Substitutions in a minibinder against a Hahella DsrE family protein

Target, a DsrE family protein from Hahella: MDTKEIWLIYHKASLNPNTPMNMDGSTYAVGIIAAPGKDLQDALVRFHELLKSNHMELLDLWKCIKHNANDYGLANEDPNEIERAIHKAQEHGKAFYACGLSSEVLAAQGIK

Starting minibinder: MREVAKEIILLAVKYGWYVLNIIAQDDDLNVHIRKIVDGVAINIRLFGPVPGRPVGIIEYEDVESGEILEERDVYDPEEALRIAKELFEEN

Computed backbone of the complex, before any changes:
């Protein structure tokens, strides 16, 4: 079985009314996507495929890291969600959201 | 369950509860909402329907220790909405 590297991609993307993740009428979301790829460029292909299929456009991208089992426990909310997304990405060979927050939620909460 | 989650998210924001995660991709749904009341975190976790699994879990967590003090599984989307509304109104 060919096991690809998993890349964690920290990004901001637009939300359209028909985007599944647009659950509250927001205009953008910030999130982390787990994407498989033999290198970063390959992983970005699958990252963009996910955004396109969900009617989202990339607005900002500021961090791309190769998954390291020792590093993914840094998320304070639910490290199991990052691990879950990584496992799904490995299993299905496509990108999955690990974390996401909408623009309306970010505004209401004053930060991240 | 997606429509229920949308309503719960909007109500959580209205009542000042923290929305910690919103994931909806394909059939995957994962929403986490939380408020701390007197040292106890009340967590509302919402999921897409999977046979044999709850669509909602309400956790009462001791903030200092991280121990789950009480947990309630919810298998009906309308019940999840009803419970969320009660929690928002009471706290």
């Amino acid at each position: 079985m060919d096991t690809k590297e998993i890349w964690l991609i920290y990004h901001k993307a637009s939300l359209n009314p028909n985007t599944p993740m647009n659950m509250d009428g927001s205009t953008y979301a910030v999130g982390i996507i787990a994407a498989p790829g033999k290198d970063l460029q390959d992983a970005l292909v699958r990252f963009h495929e996910l955004l396109k299929s969900n009617h989202m456009e990339l607005l900002d991208l500021w961090k791309c890291i190769k998954h390291n089992a020792n590093d993914y426990g840094l998320a304070n909310e639910d490290p199991n969600e990052i691990e879950r997304a990584i496992h799904k990405a490995q299993e299905h060979g496509k990108a999955f959201y690990a974390c996401g927050l909408s623009s309306e939620v970010l505004a209401a909460q004053g930060i991240k | 369950m997606r429509e229920v989650a949308k309503e719960i998210i909007l109500l959580a924001v209205k009542y000042g509860w923290y929305v910690l995660n919103i994931i909806a991709q394909d059939d995957d749904l994962n929403v986490h909402i939380r408020k701390i009341v007197d040292g106890v975190a009340i967590n509302i976790r919402l999921f897409g329907p999977v046979p044999g699994r709850p669509v909602g879990i309400i956790e009462y967590e001791d903030v200092e220790s991280g121990e789950i003090l009480e947990e309630r599984d919810v298998y009906d989307p309308e019940e999840a909405l009803r419970i969320a509304k009660e929690l928002f109104e009471e706290n």

All structures and outcomes below were computed, not measured, and real binding may differ.

Mutant 1. I9V and A24G were made in the starting design, the initial reference. Binder Ile9, in the first helix, rested against target Met23, while Ala24, in the first strand, grazed target Pro20, Met21 and Met23. The calculation strongly disfavored the pair and gave no reliable binding arrangement. Both substitutions removed nonpolar surface near target Met23, and glycine may also have loosened the strand, but their effects could not be separated.

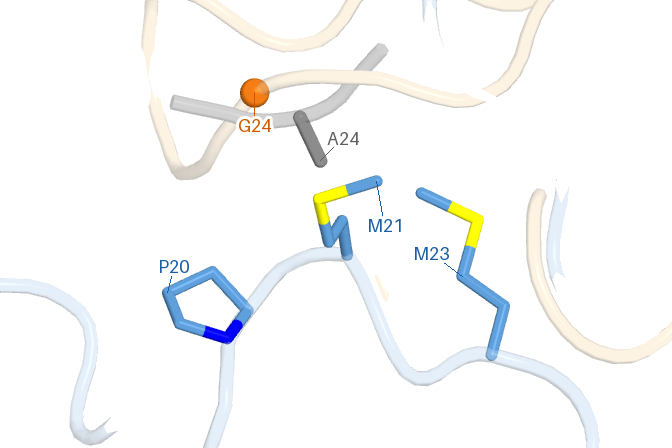
A24G beside target Pro20, Met21 and Met23, with the old side chain gray, the new one orange and target residues blue. In every panel, a dashed line is a polar contact in that particular model; a bond that most other predictions lack is treated as absent in the text.

Mutant 2. D28Q replaced a second-strand aspartate that formed salt bridges with target Arg84 and Lys88. Predicted stability was about the same, and the reference was kept. Gln28 lay against target Lys88 without the charge pairing, suggesting that these salt bridges contributed little overall, as is common when water competes for charged groups.

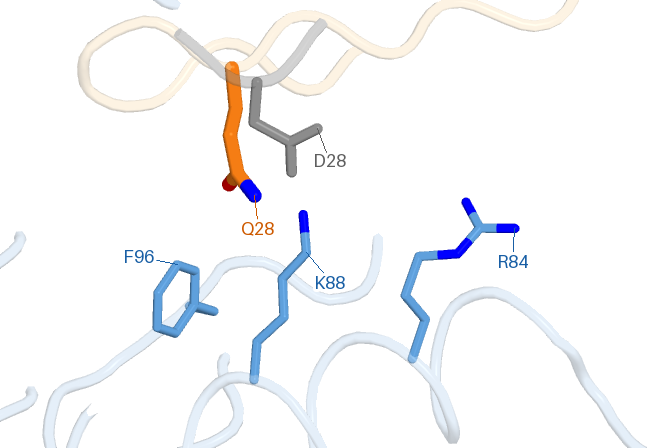
D28Q with target Arg84, Lys88 and Phe96.

Mutant 3. A5G, V19I and L29F were combined. Binder Ala5 (first helix) brushed target Met23, and Leu29 (second strand) packed against it. Val19 (first strand) contacted target Val105 and hydrogen-bonded through its backbone to Gln109. The calculation was indifferent, so the reference stayed. All three new residues kept their predecessors' contacts. Elsewhere, binder Ala24 and Asp26 gained backbone hydrogen bonds to target Met21 and Asn54, respectively, Asp27 took over Asp26's salt bridge to target Lys94, and Ile23 lost target Cys99. Gains and losses may have canceled.

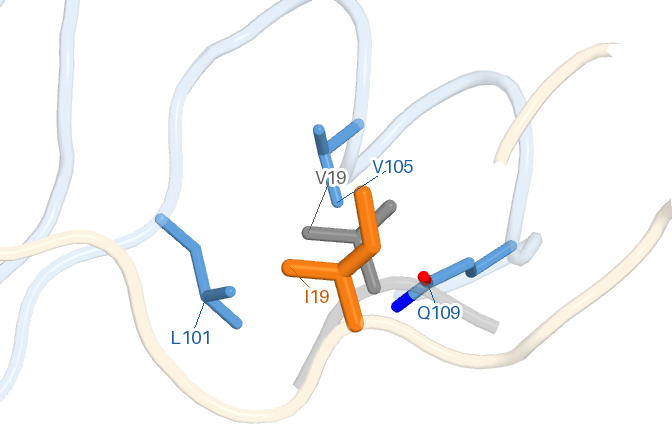
V19I with target Leu101, Val105 and Gln109.

Mutant 4. A24W enlarged the binder alanine near target Pro20, Met21 and Met23, and N30D charged a second-strand asparagine that hydrogen-bonded to target Glu81. Together they were predicted to destabilize the complex, and the binder could not be placed with confidence. Tryptophan may have been too bulky, or aspartate may have repelled the glutamate.

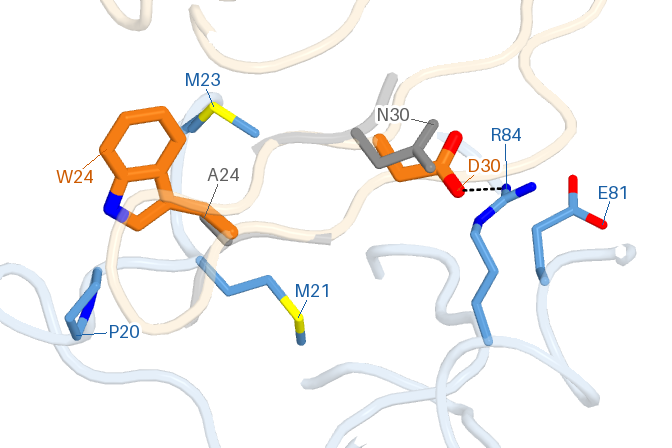
A24W and N30D with target Pro20, Met21, Met23, Glu81 and Arg84.

Mutant 5. V19I, A24R and D28L altered the binder residues facing target Val105 and Gln109, the Pro20 loop, and Arg84 and Lys88, respectively. This mutant was heavily disfavored by the calculation, and its position on the target was uncertain. Since Ile19 and an uncharged residue 28 had each been tolerated earlier, suspicion fell on Arg24, although Leu28 was never tested alone.

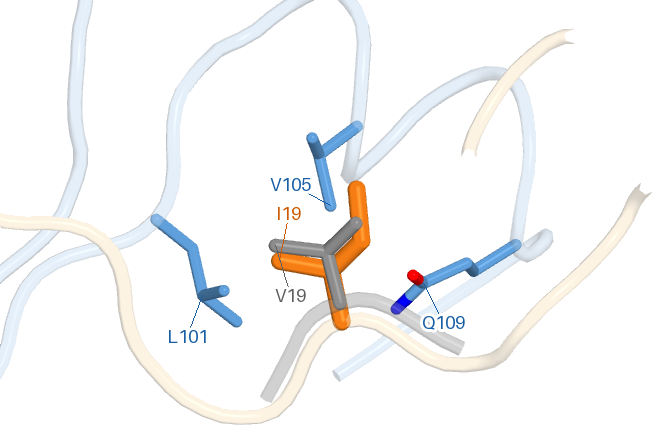
V19I, overlaid on the reference pose, with target Leu101, Val105 and Gln109.

Mutant 6. R2Y and K6R lay in the binder's first helix, where Arg2 lightly touched target Pro20 and Met23 and Lys6 leaned on Met23. Y18R replaced a first-strand tyrosine resting on target Gln109. The calculation disfavored the trio and settled on no dependable pose. Altered side-chain shapes beside the target's Met23 loop may have mattered, but no single cause could be assigned.

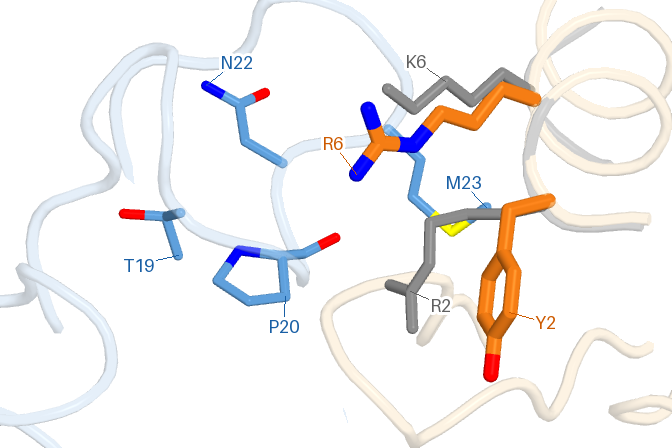
K6R and R2Y, overlaid on the reference pose, with target Thr19, Pro20, Asn22 and Met23.

Mutant 7. Y18T, L29G and R45N were made together. Binder Tyr18 contacted target Gln109 and Leu29 contacted target Met23, while Arg45, in the third strand, had no lasting partner on the target. A large destabilization was predicted, with no trustworthy model of the complex. Glycine is a poor strand former and has no side chain to pack, making L29G a plausible but unproven cause.

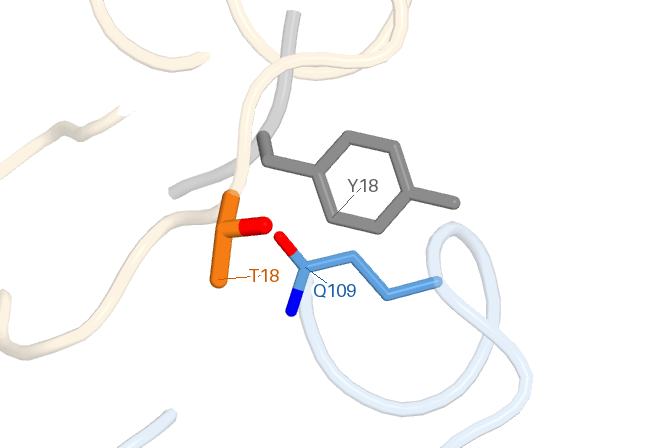
Y18T with target Gln109.

Mutant 8. K6F replaced the binder lysine lying on target Met23, and D26V replaced a loop aspartate paired with target Lys94. The pair was strongly disfavored by the calculation, which left the binding mode unresolved. A rigid ring may have fitted poorly where the flexible lysine had been, or valine may have strained the loop as well as removing its charge.

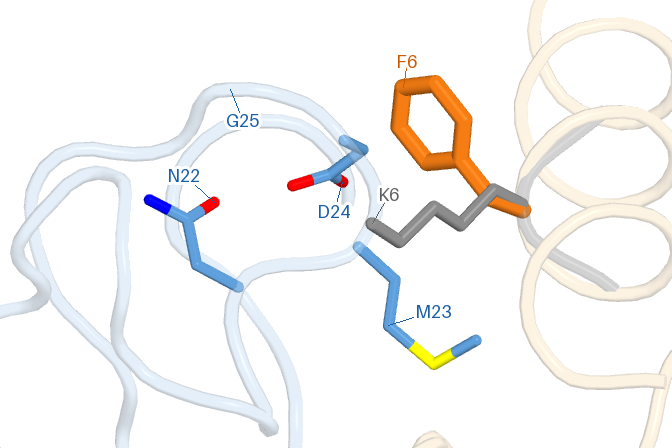
K6F, overlaid on the reference pose, with target Asn22, Met23, Asp24 and Gly25.

Mutant 9. R2I changed only the binder arginine that skimmed target Pro20 and Met23. It was predicted to destabilize the complex greatly, and no convincing pose emerged. Such slight contacts did not explain so large an effect. The result did suggest that losing Arg2 could have hurt mutant 6 too.

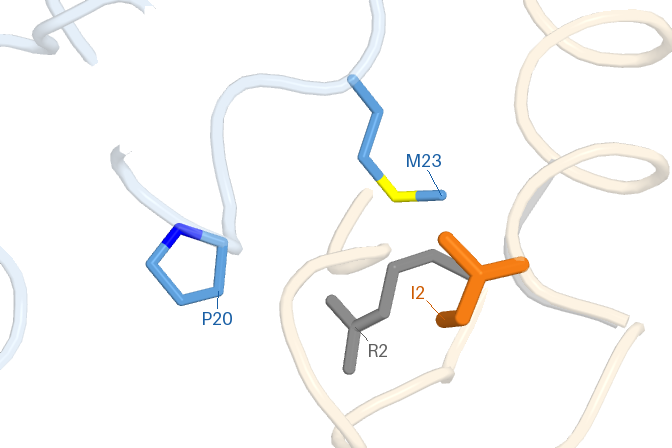
R2I, overlaid on the reference pose, with target Pro20 and Met23.

Mutant 10. L20Q made a first-strand residue polar; binder Leu20 had only marginal contact with target Leu101. The calculation showed no real preference, and the reference was retained. Gln20 kept that faint contact, and binder Tyr18 gained one with target Ile111. Position 20 apparently supplied little hydrophobic packing to the interface.

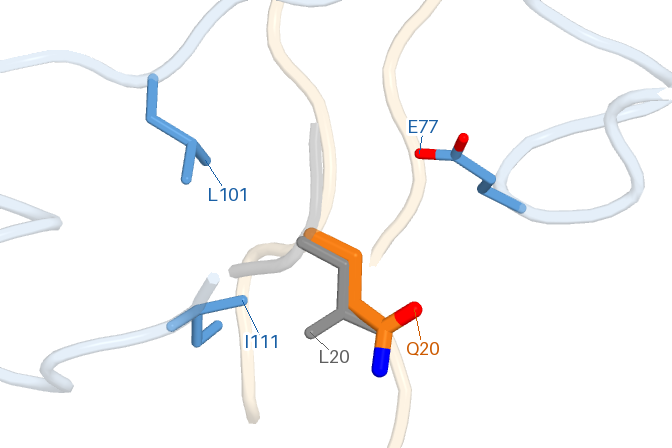
L20Q with target Glu77, Leu101 and Ile111.

Mutant 11. L20E, at the same position near target Leu101, was paired with Q25F. Binder Gln25, in the first strand, packed against target Leu50 and Phe96 and hydrogen-bonded to the backbone of Ala95 and Tyr97. The calculation disfavored this mutant by a wide margin and could not place it reliably. Phenylalanine cannot make those side-chain hydrogen bonds, a likely cost, though the new charge at position 20 may also have contributed.

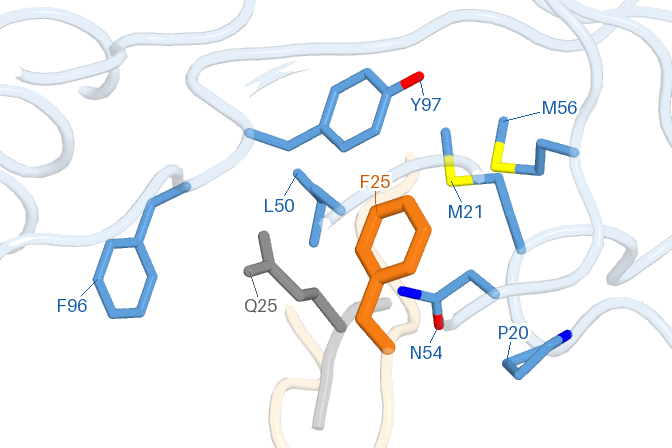
Q25F with target Pro20, Met21, Leu50, Asn54, Met56, Phe96 and Tyr97.

Mutant 12. R2F accompanied the first-strand substitutions N21Y and I23M. Binder Arg2 brushed target Pro20 and Met23, Asn21 hydrogen-bonded to the backbone of target Gly100, and Ile23 lay across target Tyr97, Ala98 and Cys99. The complex was predicted to be destabilized, and its geometry was uncertain. Losing Arg2 might have sufficed, given mutant 9, but losing the asparagine's amide or crowding the target strand was also possible.

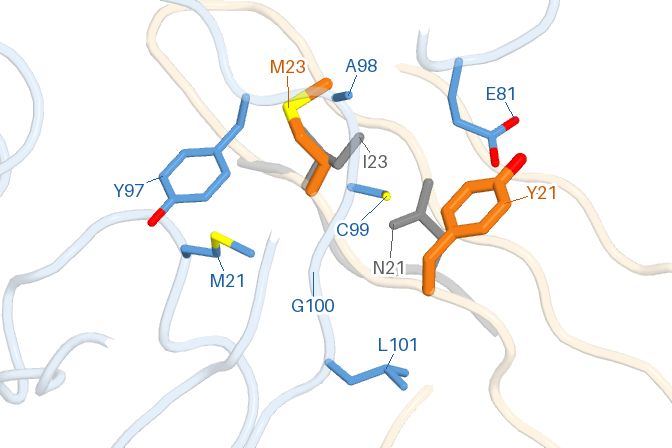
I23M and N21Y with target Met21, Glu81, Tyr97, Ala98, Cys99, Gly100 and Leu101.

Mutant 13. I23V shortened the binder side chain covering target Tyr97, Ala98 and Cys99. It was favored by the calculation and became the reference. Val23 still packed against target Tyr97 and Cys99 but no longer against Ala98. Valine keeps the branching that suits a strand, and its smaller size may have let the binder and target strands sit together more comfortably.

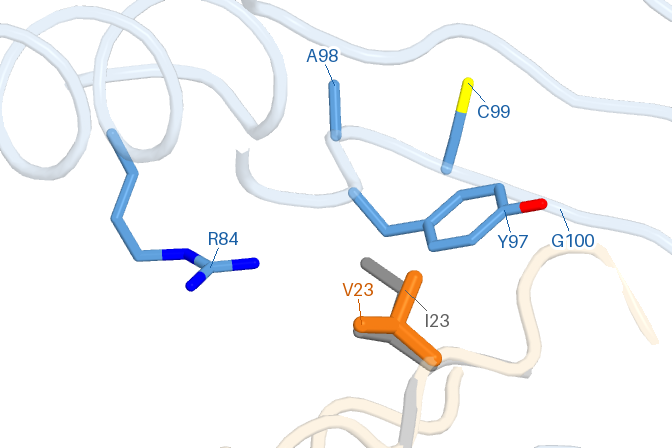
I23V with target Arg84, Tyr97, Ala98, Cys99 and Gly100.

Mutant 14. V13M, I22M and D28Q were added to the new reference. Binder Val13 (first helix) scarcely reached target Val105 and Ala108. Ile22 (first strand) contacted target Met23 and shared a backbone hydrogen bond with Gly100, and Asp28 paired with target Arg84 and Lys88. The set was predicted to stabilize the complex and was carried forward. Met13 packed against target Asp24, Glu104, Val105 and Ala108, while Met22 kept the old contacts and added Leu101, Ser102 and Val105. Gln28 only grazed target Lys88 and Phe96, and binder Ala24 settled against target Pro20. With D28Q neutral in mutant 2, the gain probably came from one or both long, flexible methionines filling space around target Val105.

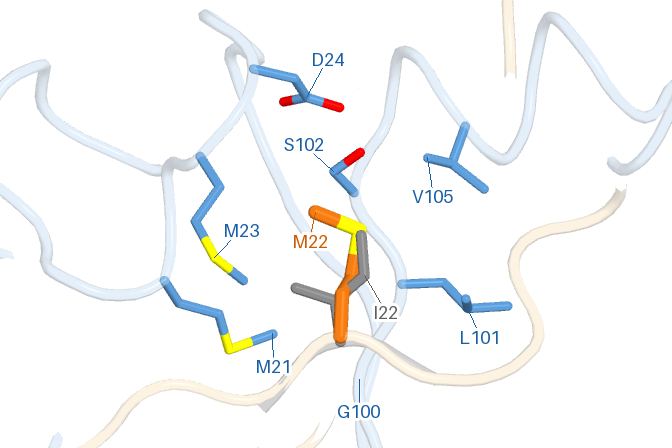
I22M with target Met21, Met23, Asp24, Gly100, Leu101, Ser102 and Val105.

Mutant 15. L10K replaced a first-helix leucine lying against target Asp24, and L29M replaced the leucine on target Met23. The calculation favored the pair, which joined the reference. Neither new residue held a persistent target contact. Instead, binder Val23 gained target Met21 and Val31 gained target Met23, while Arg2 lost its packing on target Pro20. A small repacking may have helped, as might a positive charge in place of leucine near the acidic target Asp24, though no salt bridge appeared.

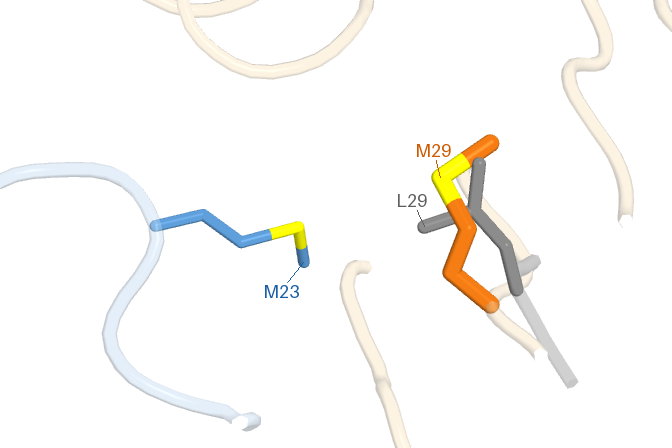
L29M with target Met23.

Mutant 16. Y18T, this time alone, removed the binder ring resting on target Gln109. Predicted stability was essentially unchanged, and the substitution was not kept. Thr18 made only glancing contact with that glutamine. The ring thus seemed dispensable, pointing toward L29G or R45N as the trouble in mutant 7, although the background had since changed.

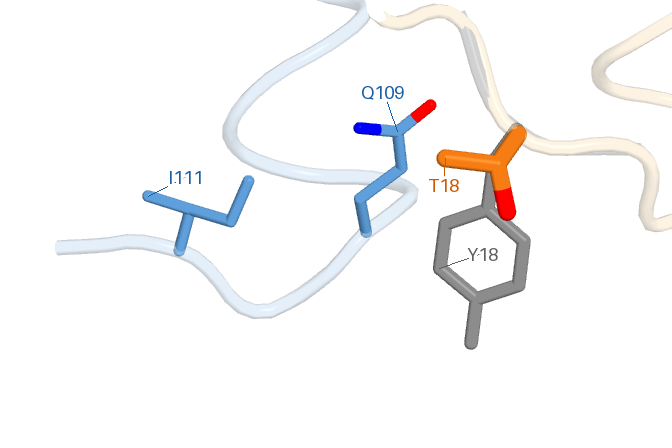
Y18T with target Gln109 and Ile111.

Mutant 17. M22F put a ring where the binder methionine contacted target Met23, Leu101, Ser102 and Val105 and bonded through its backbone to Gly100. It was predicted to destabilize the complex severely and was dropped. Phe22 kept those contacts and added target Asp24. Binder Arg2, Val23 and Asp26 gained contacts with target Met23, Gly100 and Asn54, respectively, but Ile9 and Val31 both lost Met23. The rigid ring may have displaced packing around target Met23 that isoleucine and methionine had allowed.

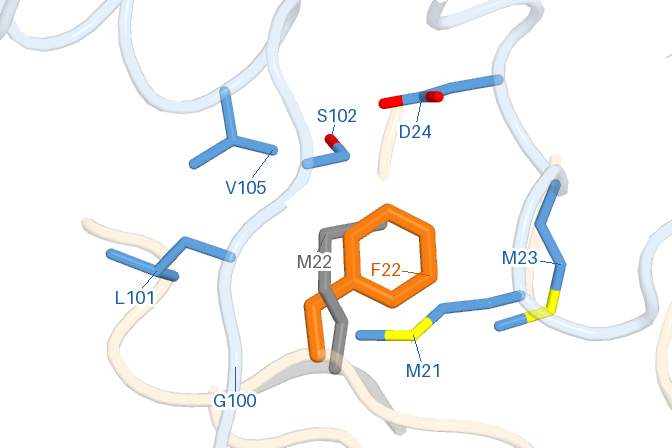
M22F with target Met21, Met23, Asp24, Gly100, Leu101, Ser102 and Val105.

The best design overall was mutant 15, carrying L10K, V13M, I22M, I23V, D28Q and L29M. It was strongly favored over the start by the calculation, and its interface was predicted with confidence.

Final minibinder: MREVAKEIIKLAMKYGWYVLNMVAQDDQMNVHIRKIVDGVAINIRLFGPVPGRPVGIIEYEDVESGEILEERDVYDPEEALRIAKELFEEN

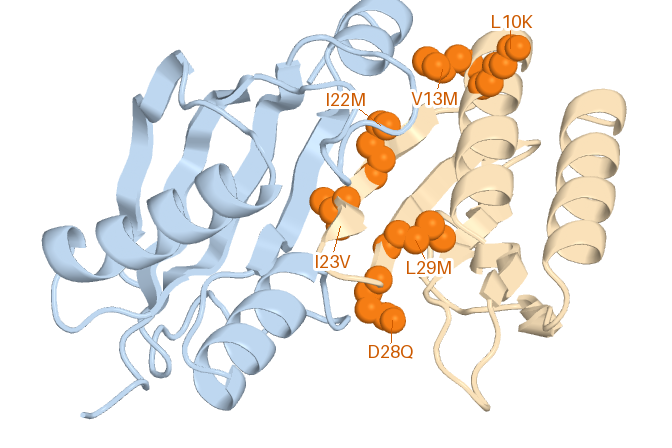
The whole final complex, with the target pale blue, the binder pale orange and side chains differing from the start as orange spheres.

Against this target, the predictions favored a binder strand running along target Tyr97 to Gly100, with a backbone hydrogen bond from position 22 to Gly100 and compact valine at 23. The amides of binder Asn21 and Gln25 bonded to target backbone and were never replaced successfully. Around target Val105, the favored design placed flexible methionines at 13 and 22 alongside Val19, whose backbone bonded to target Gln109. Target Met23 was surrounded by binder Lys6, Ile9, Met22 and Val31, and binder Asp26 paired with target Lys94.

The predictions were tolerant of threonine at binder position 18, and of glutamine at 20 or 28. They argued most directly against phenylalanine at 22 and isoleucine in place of Arg2. On weaker evidence, drawn from combined substitutions, they also favored keeping a small alanine at 24 and avoiding glycine at 29, a negative charge facing target Glu81, and aromatic rings at 2, 6, 21 and 25.